Mutating a Minibinder Against an SCP2 Domain-Containing Protein

A histidine in a loop marks this binding site, on an SCP2 domain-containing protein from Actinomycetes. Nearby helices present leucines, a proline and methionines, together with acidic residues and arginine. The binder is a helical minibinder of 89 residues.

Target sequence: MAVFPSGDWLDEYVARINTSPEFAEAARTFEADIAYVFEAEPELGHQADIWARAGVGGGKCLWWKYDVTPQEGRESQFVLQGPYSLWKQIIQGELDPMEAMLDGELAVTGHLPTLLRYVRAANALVSIAATGTTAFADEVAPAARP

Starting binder: DFFEKEFEKVAKRFDEGEQEAVKYLFRFYFKRVEKAESEEELEKLLRKIDKYSDKFKEQSEGDYLVEVFSILKDLIKEYYYRRLEEEEQ

In silico complex, binder last:
């Protein structure tokens, strides 16, 4: 069980995405590279902004990178940015990312008509995250220091 | 109910992918207008629609969403004032 956010968590999440028939169907014609920014909330155990990127095509996540530079991340067609606690709500299935965008809670850069067209794919991604097993930085007991 | 009936009237004008976007926008804004308790809250919602409509005018393939937002503004106003009339009876 991996801690969100982490490279291991992203690897496990992508593996579940790439075995989902629902995502494959809903995202069949979606092709884009996307950056995700998990903004720091130190009192919740998330110490620094983390940039991740992923490329989607043909109903699959084709490549993904954890902890890229902001400069690399800004080259992406879409940038989705919000605090750790917002992403936790999304991953738990408690907040719809498109709703968060429309309410102004999730900052989104990119071609918005395209994102709205693929709302079914977004629903599939949230469902996959919410049915998985995720540990959260603010809920994990501090490890004893050596 | 009112939201589903109004979506059905509009849906046939758009392709399948556009219909998904339109359906989502209808659900989002009607969920909020149902809870609006004042004209001030209604006006805030209308201004949010205007901000997104203006943004879509600047983006390619956004014209249908501008039309959808125009329809939504009319519909949520109609819904709000119809609800007030029913509550007064």
């Amino acid at each position: 069980m991996a801690v969100f956010p982490s490279g291991d968590w992203l690897d496990e999440y992508v593996a579940r995405i790439n075995t989902s028939p629902e995502f494959a169907e809903a995202a069949r014609t979606f092709e884009a590279d996307i950056a995700y920014v998990f903004e720091a909330e130190p009192e919740l155990g998330h110490q620094a902004d983390i940039w991740a990127r992923a490329g989607v095509g043909g109903g699959k996540c084709l490549w993904w990178k954890y902890d890229v530079t902001p400069q690399e991340g800004r080259e992406s067609q879409f940038v989705l940015q919000g605090p750790y606690s917002l992403w936790k709500q999304i991953i738990q299935g408690e907040l719809d990312p498109m709703e968060a965008m429309l309410d102004g809670e999730l900052a989104v850069t990119g071609h918005l008509p395209t994102l709205l067209r693929y709302v079914r794919a977004a629903n599939a991604l949230v469902s996959i995250a919410a049915t998985g097993t995720t540990a959260f930085a603010d809920e994990v007991a501090p490890a004893a220091r050596p | 109910d009112f939201f589903e009936k109004e979506f059905e009237k509009v849906a046939k004008r758009f392709d399948e992918g556009e219909q998904e976007a339109v359906k989502y926008l209808f659900r989002f804004y009607f969920k909020r207008v149902e809870k609006a308790e004042s004209e001030e809250e209604l006006e805030k919602l209308l201004r949010k629609i205007d901000k997104y409509s203006d943004k879509f005018k600047e983006q390619s393939e956004g014209d249908y969403l501008v039309e959808v937002f125009s329809i939504l503004k009319d519909l949520i106003k109609e819904y709000y004032y119809r609800r007030l009339e029913e509550e007064e009876q």

All structures here are computer models, and the binding outcomes are predictions drawn from them rather than measurements. Each step mutates the parent, meaning the best design so far. Residues numbered 96 and above belong to the target, and all lower-numbered residues named here belong to the binder.

Step 1. For the variant carrying Y24F and Q59M, predicted target affinity is far lower than the parent's. In the parent, Tyr24 of helix 2 hydrogen-bonds to target Asp96 and the Glu99 backbone, and packs against Asp96, Met98, Leu102 and Val119. Gln59, in a loop, hydrogen-bonds to the backbone of target Gly110 and Leu112 while resting on His111 and Pro113. Both mutations remove polar groups, but the variant yields no reliable complex, and their effects cannot be separated here.

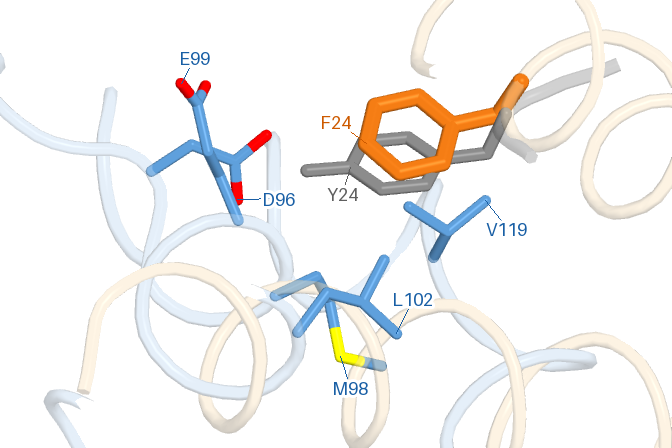
Y24F overlaid on the parent's pose, with the old side chain gray, the new one orange, and target Asp96, Met98, Glu99, Leu102 and Val119 blue. In every panel, a dashed line is a polar contact in that particular model; the text counts only contacts that most of the models share.

Step 2. Put simply, Q59L is predicted to make the binder stick much less tightly. Again no dependable pose emerges. Leucine is close to glutamine in size but lacks its amide, which suggests that the hydrogen bonds to the target's Gly110 and Leu112 backbone help locate the binder. Losing that amide might also suffice to explain step 1.

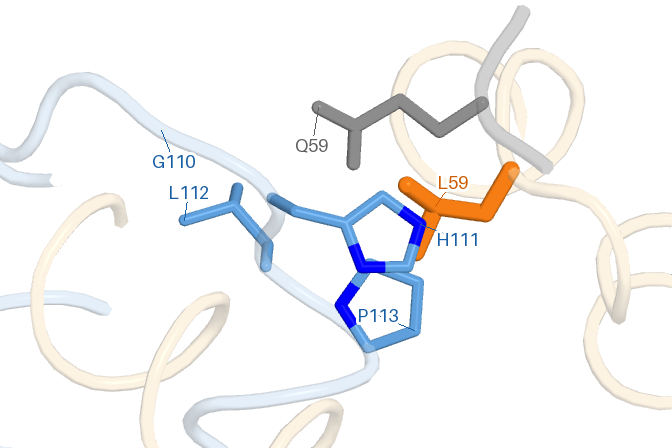
Q59L overlaid on the parent's pose, beside target Gly110, His111, Leu112 and Pro113.

Step 3. If the binder acquires E20D and F28L, the complex is expected to be far less stable. Both positions lie in helix 2, where the parent's Glu20 leans on target Arg120 and Phe28 covers Glu99, Leu102 and Asp103. The smaller replacements may fall short of these partners, but with no trustworthy pose, neither can be singled out.

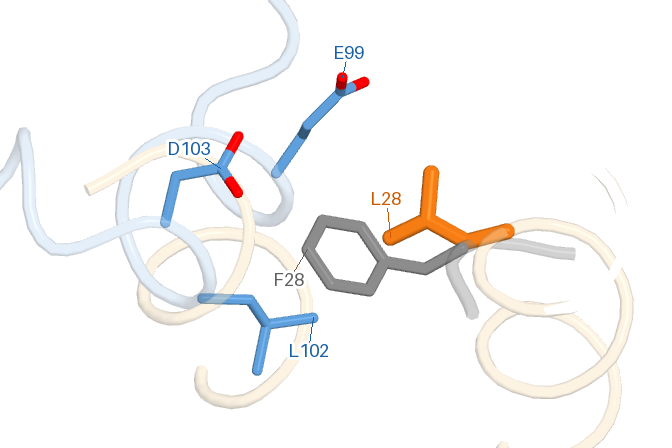
F28L overlaid on the parent's pose, near target Glu99, Leu102 and Asp103.

Step 4. Relative to the parent, E20W with G62M gives a much poorer binder in the prediction. Tryptophan replaces the acid beside target Arg120, and methionine replaces a helix 4 glycine that only grazes Pro113. Added bulk could crowd either spot, although the model places the variant too uncertainly to show this.

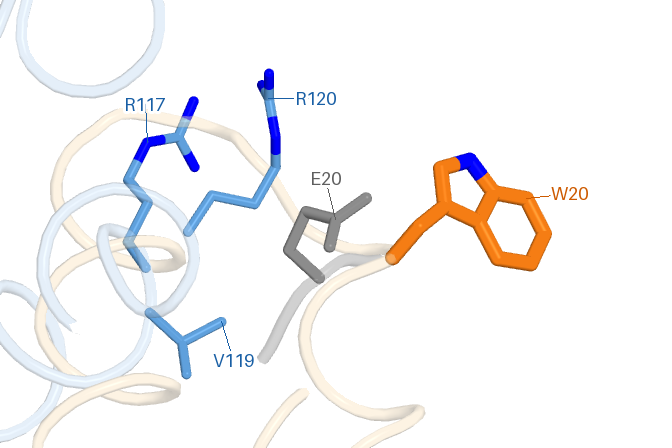
E20W overlaid on the parent's pose, near target Arg117, Val119 and Arg120.

Step 5. The takeaway for D15A with Y64I is that predicted binding deteriorates sharply. The parent's loop residue Asp15 forms a salt bridge with target Arg117, which alanine cannot do, while Tyr64 in helix 4 just brushes Pro113. The lost charge is one possible cause and disturbed packing around helix 4 is another. No convincing complex forms, and the starting design remains the parent.

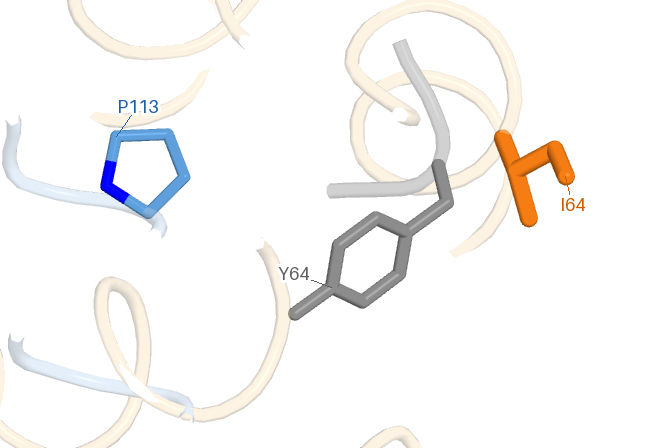
Y64I overlaid on the parent's pose, near target Pro113.

Step 6. For the variant carrying G17Q and F69L, predicted affinity is higher than the parent's. Gly17 in helix 2 hardly reaches target Arg117, whereas Gln17 packs against it and hydrogen-bonds to it. Glutamine also suits a helix better than glycine does. Position 69, in helix 4, has no lasting target contact before or after. The new contacts offer a plausible explanation, but an internal effect of Leu69 cannot be excluded. Both mutations are carried forward.

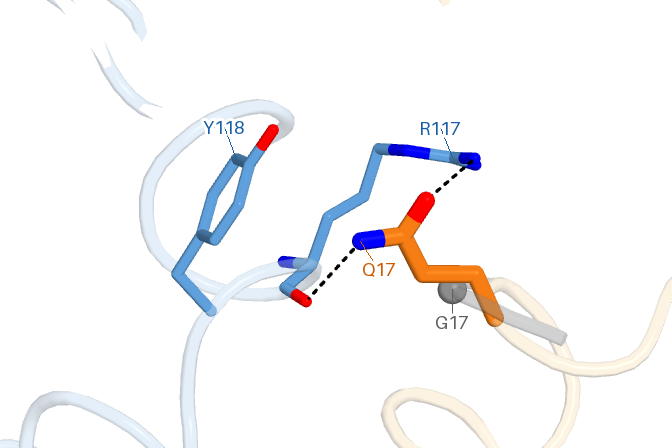
G17Q beside target Arg117 and Tyr118.

Step 7. In plain terms, D15P with Y52G is predicted to loosen the binder's grip greatly. Asp15 only skims target Arg117 in this parent, and proline makes no stable contact. Tyr52 in helix 3 hydrogen-bonds to the target's Met101 backbone and packs against Leu102 and Leu112, all of which glycine gives up. That is the larger visible loss, though proline may also distort its loop.

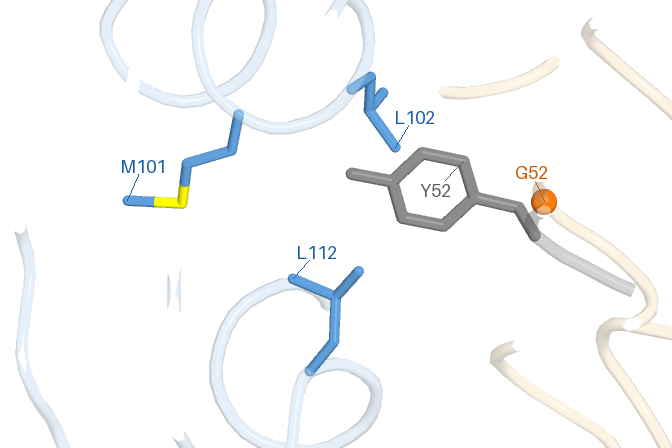
Y52G near target Met101, Leu102 and Leu112.

Step 8. Should the binder acquire F56R and S60N, the modelled complex becomes far less stable. Phe56 in helix 3 lies on a nonpolar patch formed by target Leu112, Pro113 and Leu116, an unlikely home for a charged arginine. The loop residue Ser60 hydrogen-bonds to His111, partly through its backbone, and the larger asparagine may upset that fit. The variant has no reliable pose, and either mutation could be responsible.

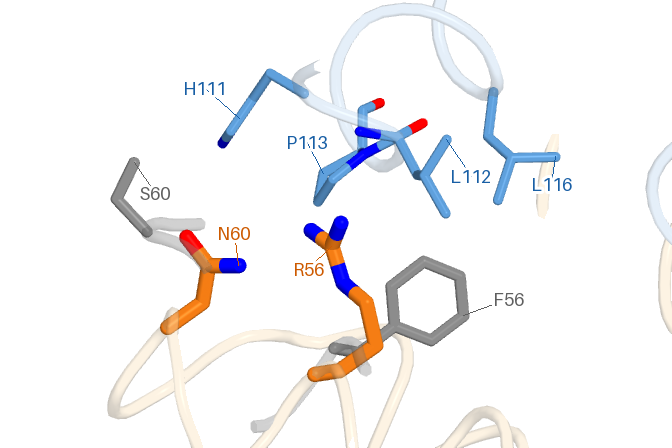
F56R and S60N overlaid on the parent's pose, beside target His111, Leu112, Pro113 and Leu116.

Step 9. Compared with the parent, R32K gives a roughly equivalent binder by prediction. Arg32 in helix 2 forms salt bridges with target Glu99 and Asp103, while lysine keeps only the link to Asp103. A positive charge near these acids appears to be enough, perhaps because binder Lys31 is also placed to pair with Glu99. With no clear gain, Arg32 stays.

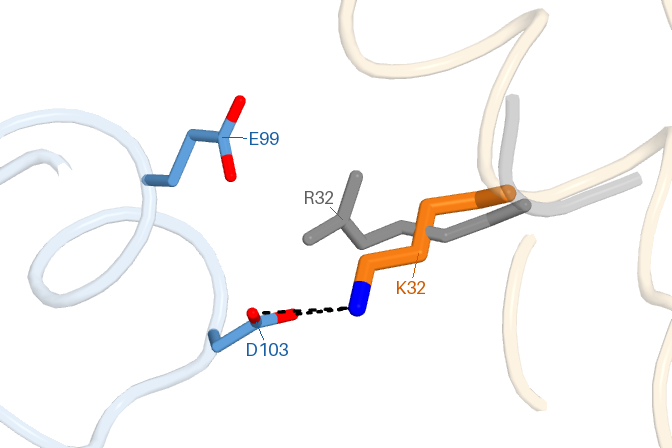
R32K facing target Glu99 and Asp103.

Step 10. The result for F28H is that predicted binding holds steady. Histidine preserves the packing against target Glu99 and Leu102 and exchanges the packing on Asp103 for a hydrogen bond. A flat ring, polar or not, seems to suit this boundary between a leucine and acidic residues. The parent keeps Phe28.

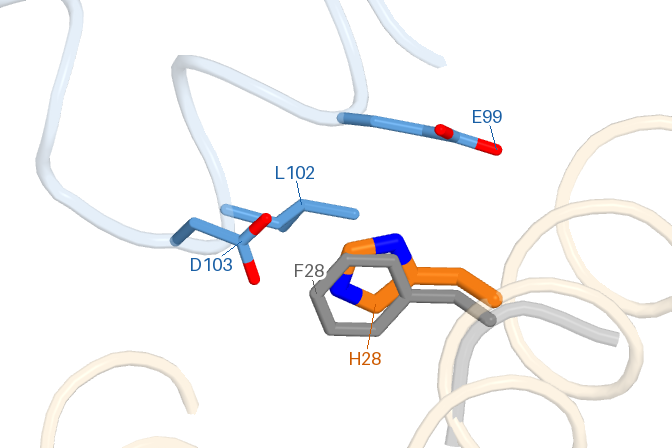
F28H against target Glu99, Leu102 and Asp103.

Step 11. The variant with A21F and L25T has lower predicted affinity than the parent. In helix 2, Phe21 keeps alanine's contact with target Leu116 and also reaches Met98, but Thr25 loses leucine's hold on Leu102. Binder Tyr52 also slips off Leu112, and Phe56 off Pro113. The large ring may push helix 3 away, the short threonine may leave a gap, or both. Neither mutation is kept.

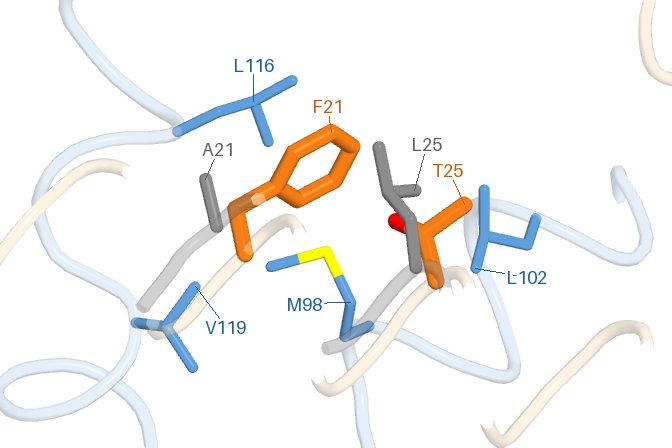
A21F and L25T among target Met98, Leu102, Leu116 and Val119.

Step 12. Simply stated, Y24E is predicted to leave the binder sticking about as tightly as before. Glutamate still packs against target Met98 and Val119, but it loses tyrosine's hydrogen bonds and puts a negative charge near Asp96. Elsewhere, binder Tyr52 leaves Leu112, while Arg32 packs against Glu99 and Lys48 hydrogen-bonds to the Leu102 backbone, possibly in compensation. Tyr24 is retained, yet its hydroxyl looks dispensable, which points to Q59M as the likelier problem in step 1.

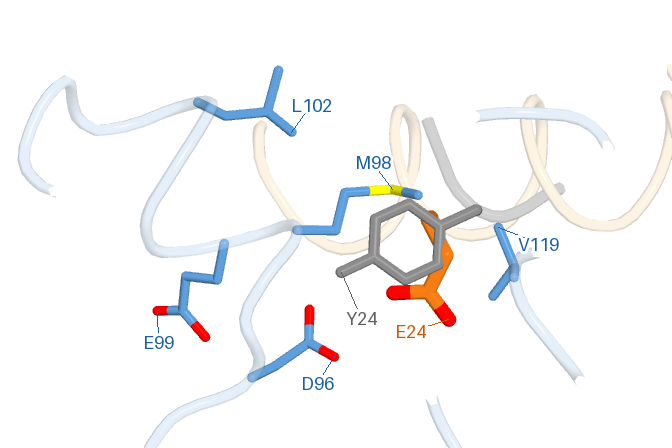
Y24E near target Asp96, Met98, Glu99, Leu102 and Val119.

Step 13. Assuming the binder acquires L25A, the complex is predicted to be much less stable. Leu25 packs against target Leu102, and alanine makes no sustained contact. Shortening this side chain probably leaves a hollow in the nonpolar interface. The same reasoning fits the threonine of step 11.

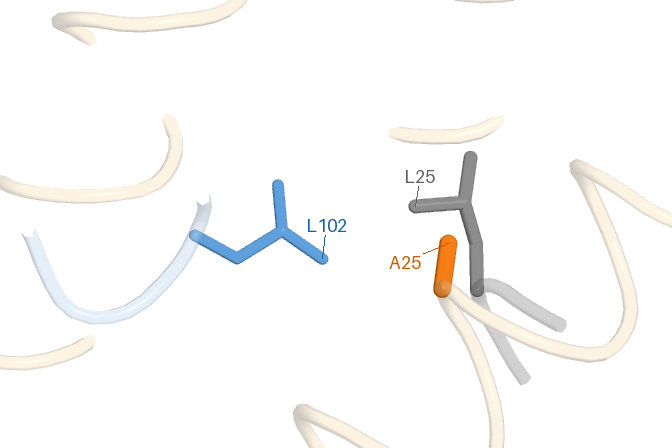
L25A opposite target Leu102.

Step 14. Against the parent, Q59T makes a poorer binder in the model. Threonine packs against target His111 and hydrogen-bonds to it, but loses Pro113 and the Gly110 and Leu112 backbone bonds. Binder Ser60 lets go of His111, and Leu25 of Leu102. New contacts from Arg32 to Glu99, Tyr52 to the Leu102 backbone and Glu61 to Thr114 evidently do not make up the difference. Together with step 2, this suggests that position 59 needs both reach and polarity, so Gln59 stays.

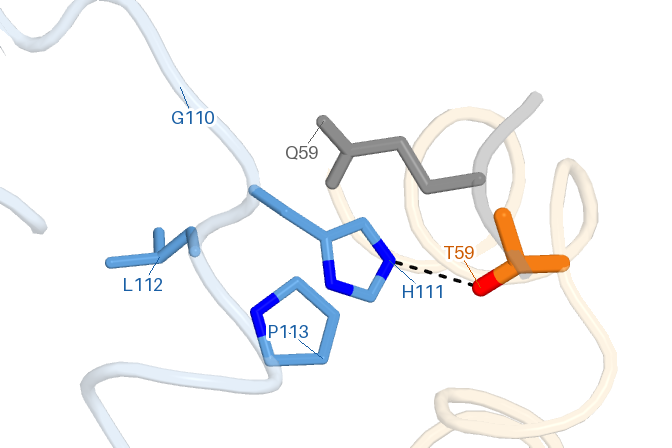
Q59T beside target Gly110, His111, Leu112 and Pro113.

Step 15. The message for E18Y is that predicted binding is about unchanged. Glu18 in helix 2 forms a salt bridge with target Arg117, and tyrosine packs against that residue instead. Aromatic rings often lie favorably along arginine, so the exchange may be an even one. Glu18 is retained.

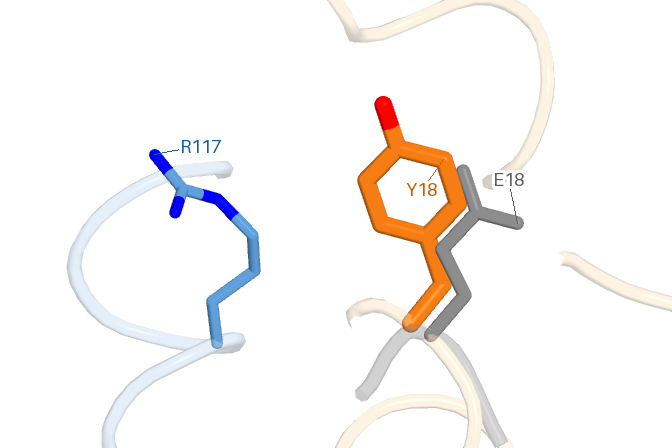
E18Y beside target Arg117.

Step 16. For variant A21V, predicted affinity is higher than the parent's. Valine keeps alanine's contact with target Leu116 and extends to Arg117, while Lys48 in the binder's helix 3 gains a hydrogen bond to the Asp103 backbone. A modest increase in size probably fills spare room without the displacement of helix 3 contacts seen in step 11. This variant becomes the parent.

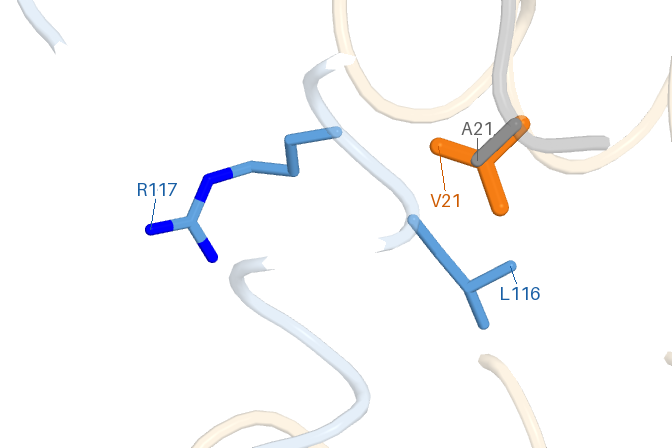
A21V against target Leu116 and Arg117.

Step 17. In short, Y52A with L65A is predicted to make the binder stick far less tightly. Ala52 still touches target Leu102 but loses Leu112 and the hydrogen bond to the Met101 backbone. In helix 4, Ala65 loses leucine's packing against Pro113 and Leu116. Binder Val21 also leaves Arg117, Tyr24 loses its bond to the Glu99 backbone, and Lys48 swaps its backbone bond with Asp103 for a salt bridge. Stripping away nonpolar surface is the likely cause, though each mutation's share is unknown.

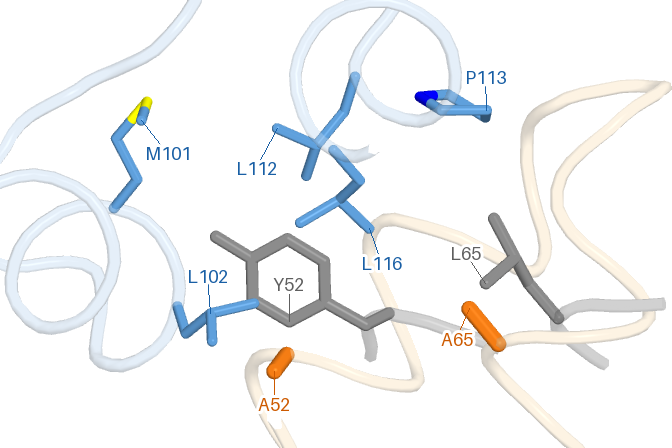
Y52A and L65A near target Met101, Leu102, Leu112, Pro113 and Leu116.

Step 18. If the binder acquires F28H and K48N, the complex is expected to be about as stable as before. His28 again packs against target Glu99 and Leu102 and hydrogen-bonds to Asp103. Asn48 bonds to the backbone of Leu102, where lysine bonded to that of Asp103. Each mutation seems to trade one interaction for a comparable one, and neither is adopted.

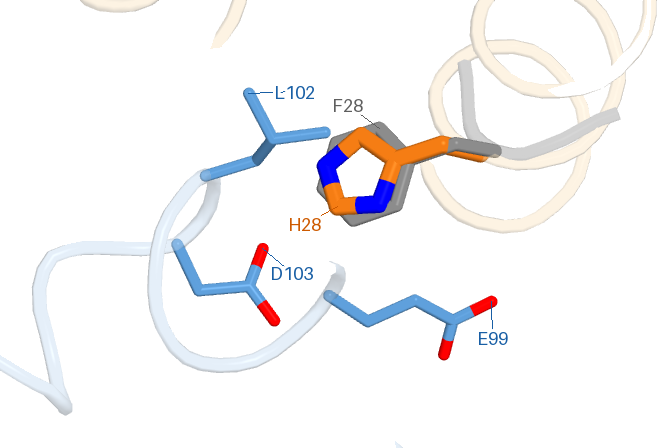
F28H beside target Glu99, Leu102 and Asp103.

The best design overall comes from step 16 and carries G17Q, A21V and F69L. It is predicted to bind far better than the starting design, with a confidently modelled interface.

Final binder: DFFEKEFEKVAKRFDEQEQEVVKYLFRFYFKRVEKAESEEELEKLLRKIDKYSDKFKEQSEGDYLVEVLSILKDLIKEYYYRRLEEEEQ

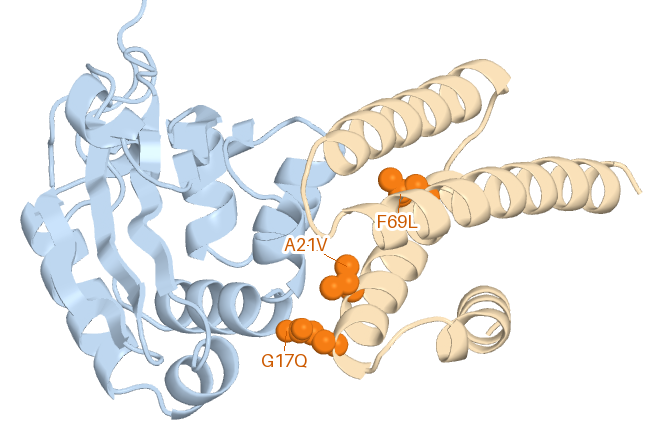
The final complex, with the target pale blue, the binder pale orange, and side chains that differ from the start as orange spheres.

The predictions favor a binder that covers the target's Leu102, Leu112, Pro113 and Leu116 with substantial hydrophobic side chains. Leu25 has the most direct support, while Tyr52, Phe56 and Leu65 are implicated only by paired mutations. At the target's His111 loop, they favor Gln59, whose amide reaches the backbone, with Ser60 alongside. Near Leu116 and Arg117, they prefer valine to alanine at position 21, and Gln17, introduced together with Leu69, adds packing against Arg117.

The charged margins allow more freedom in the models. Position 32 accepts arginine or lysine, 28 phenylalanine or histidine, 24 tyrosine or glutamate, and 18 glutamate or tyrosine. The clearest changes to avoid are shortening Leu25 and replacing Gln59 with a nonpolar or shorter residue. Truncating Tyr52 or Leu65, or placing a charge at position 56, also looks unfavorable, as does tampering with Glu20, although those mutations are never tested alone.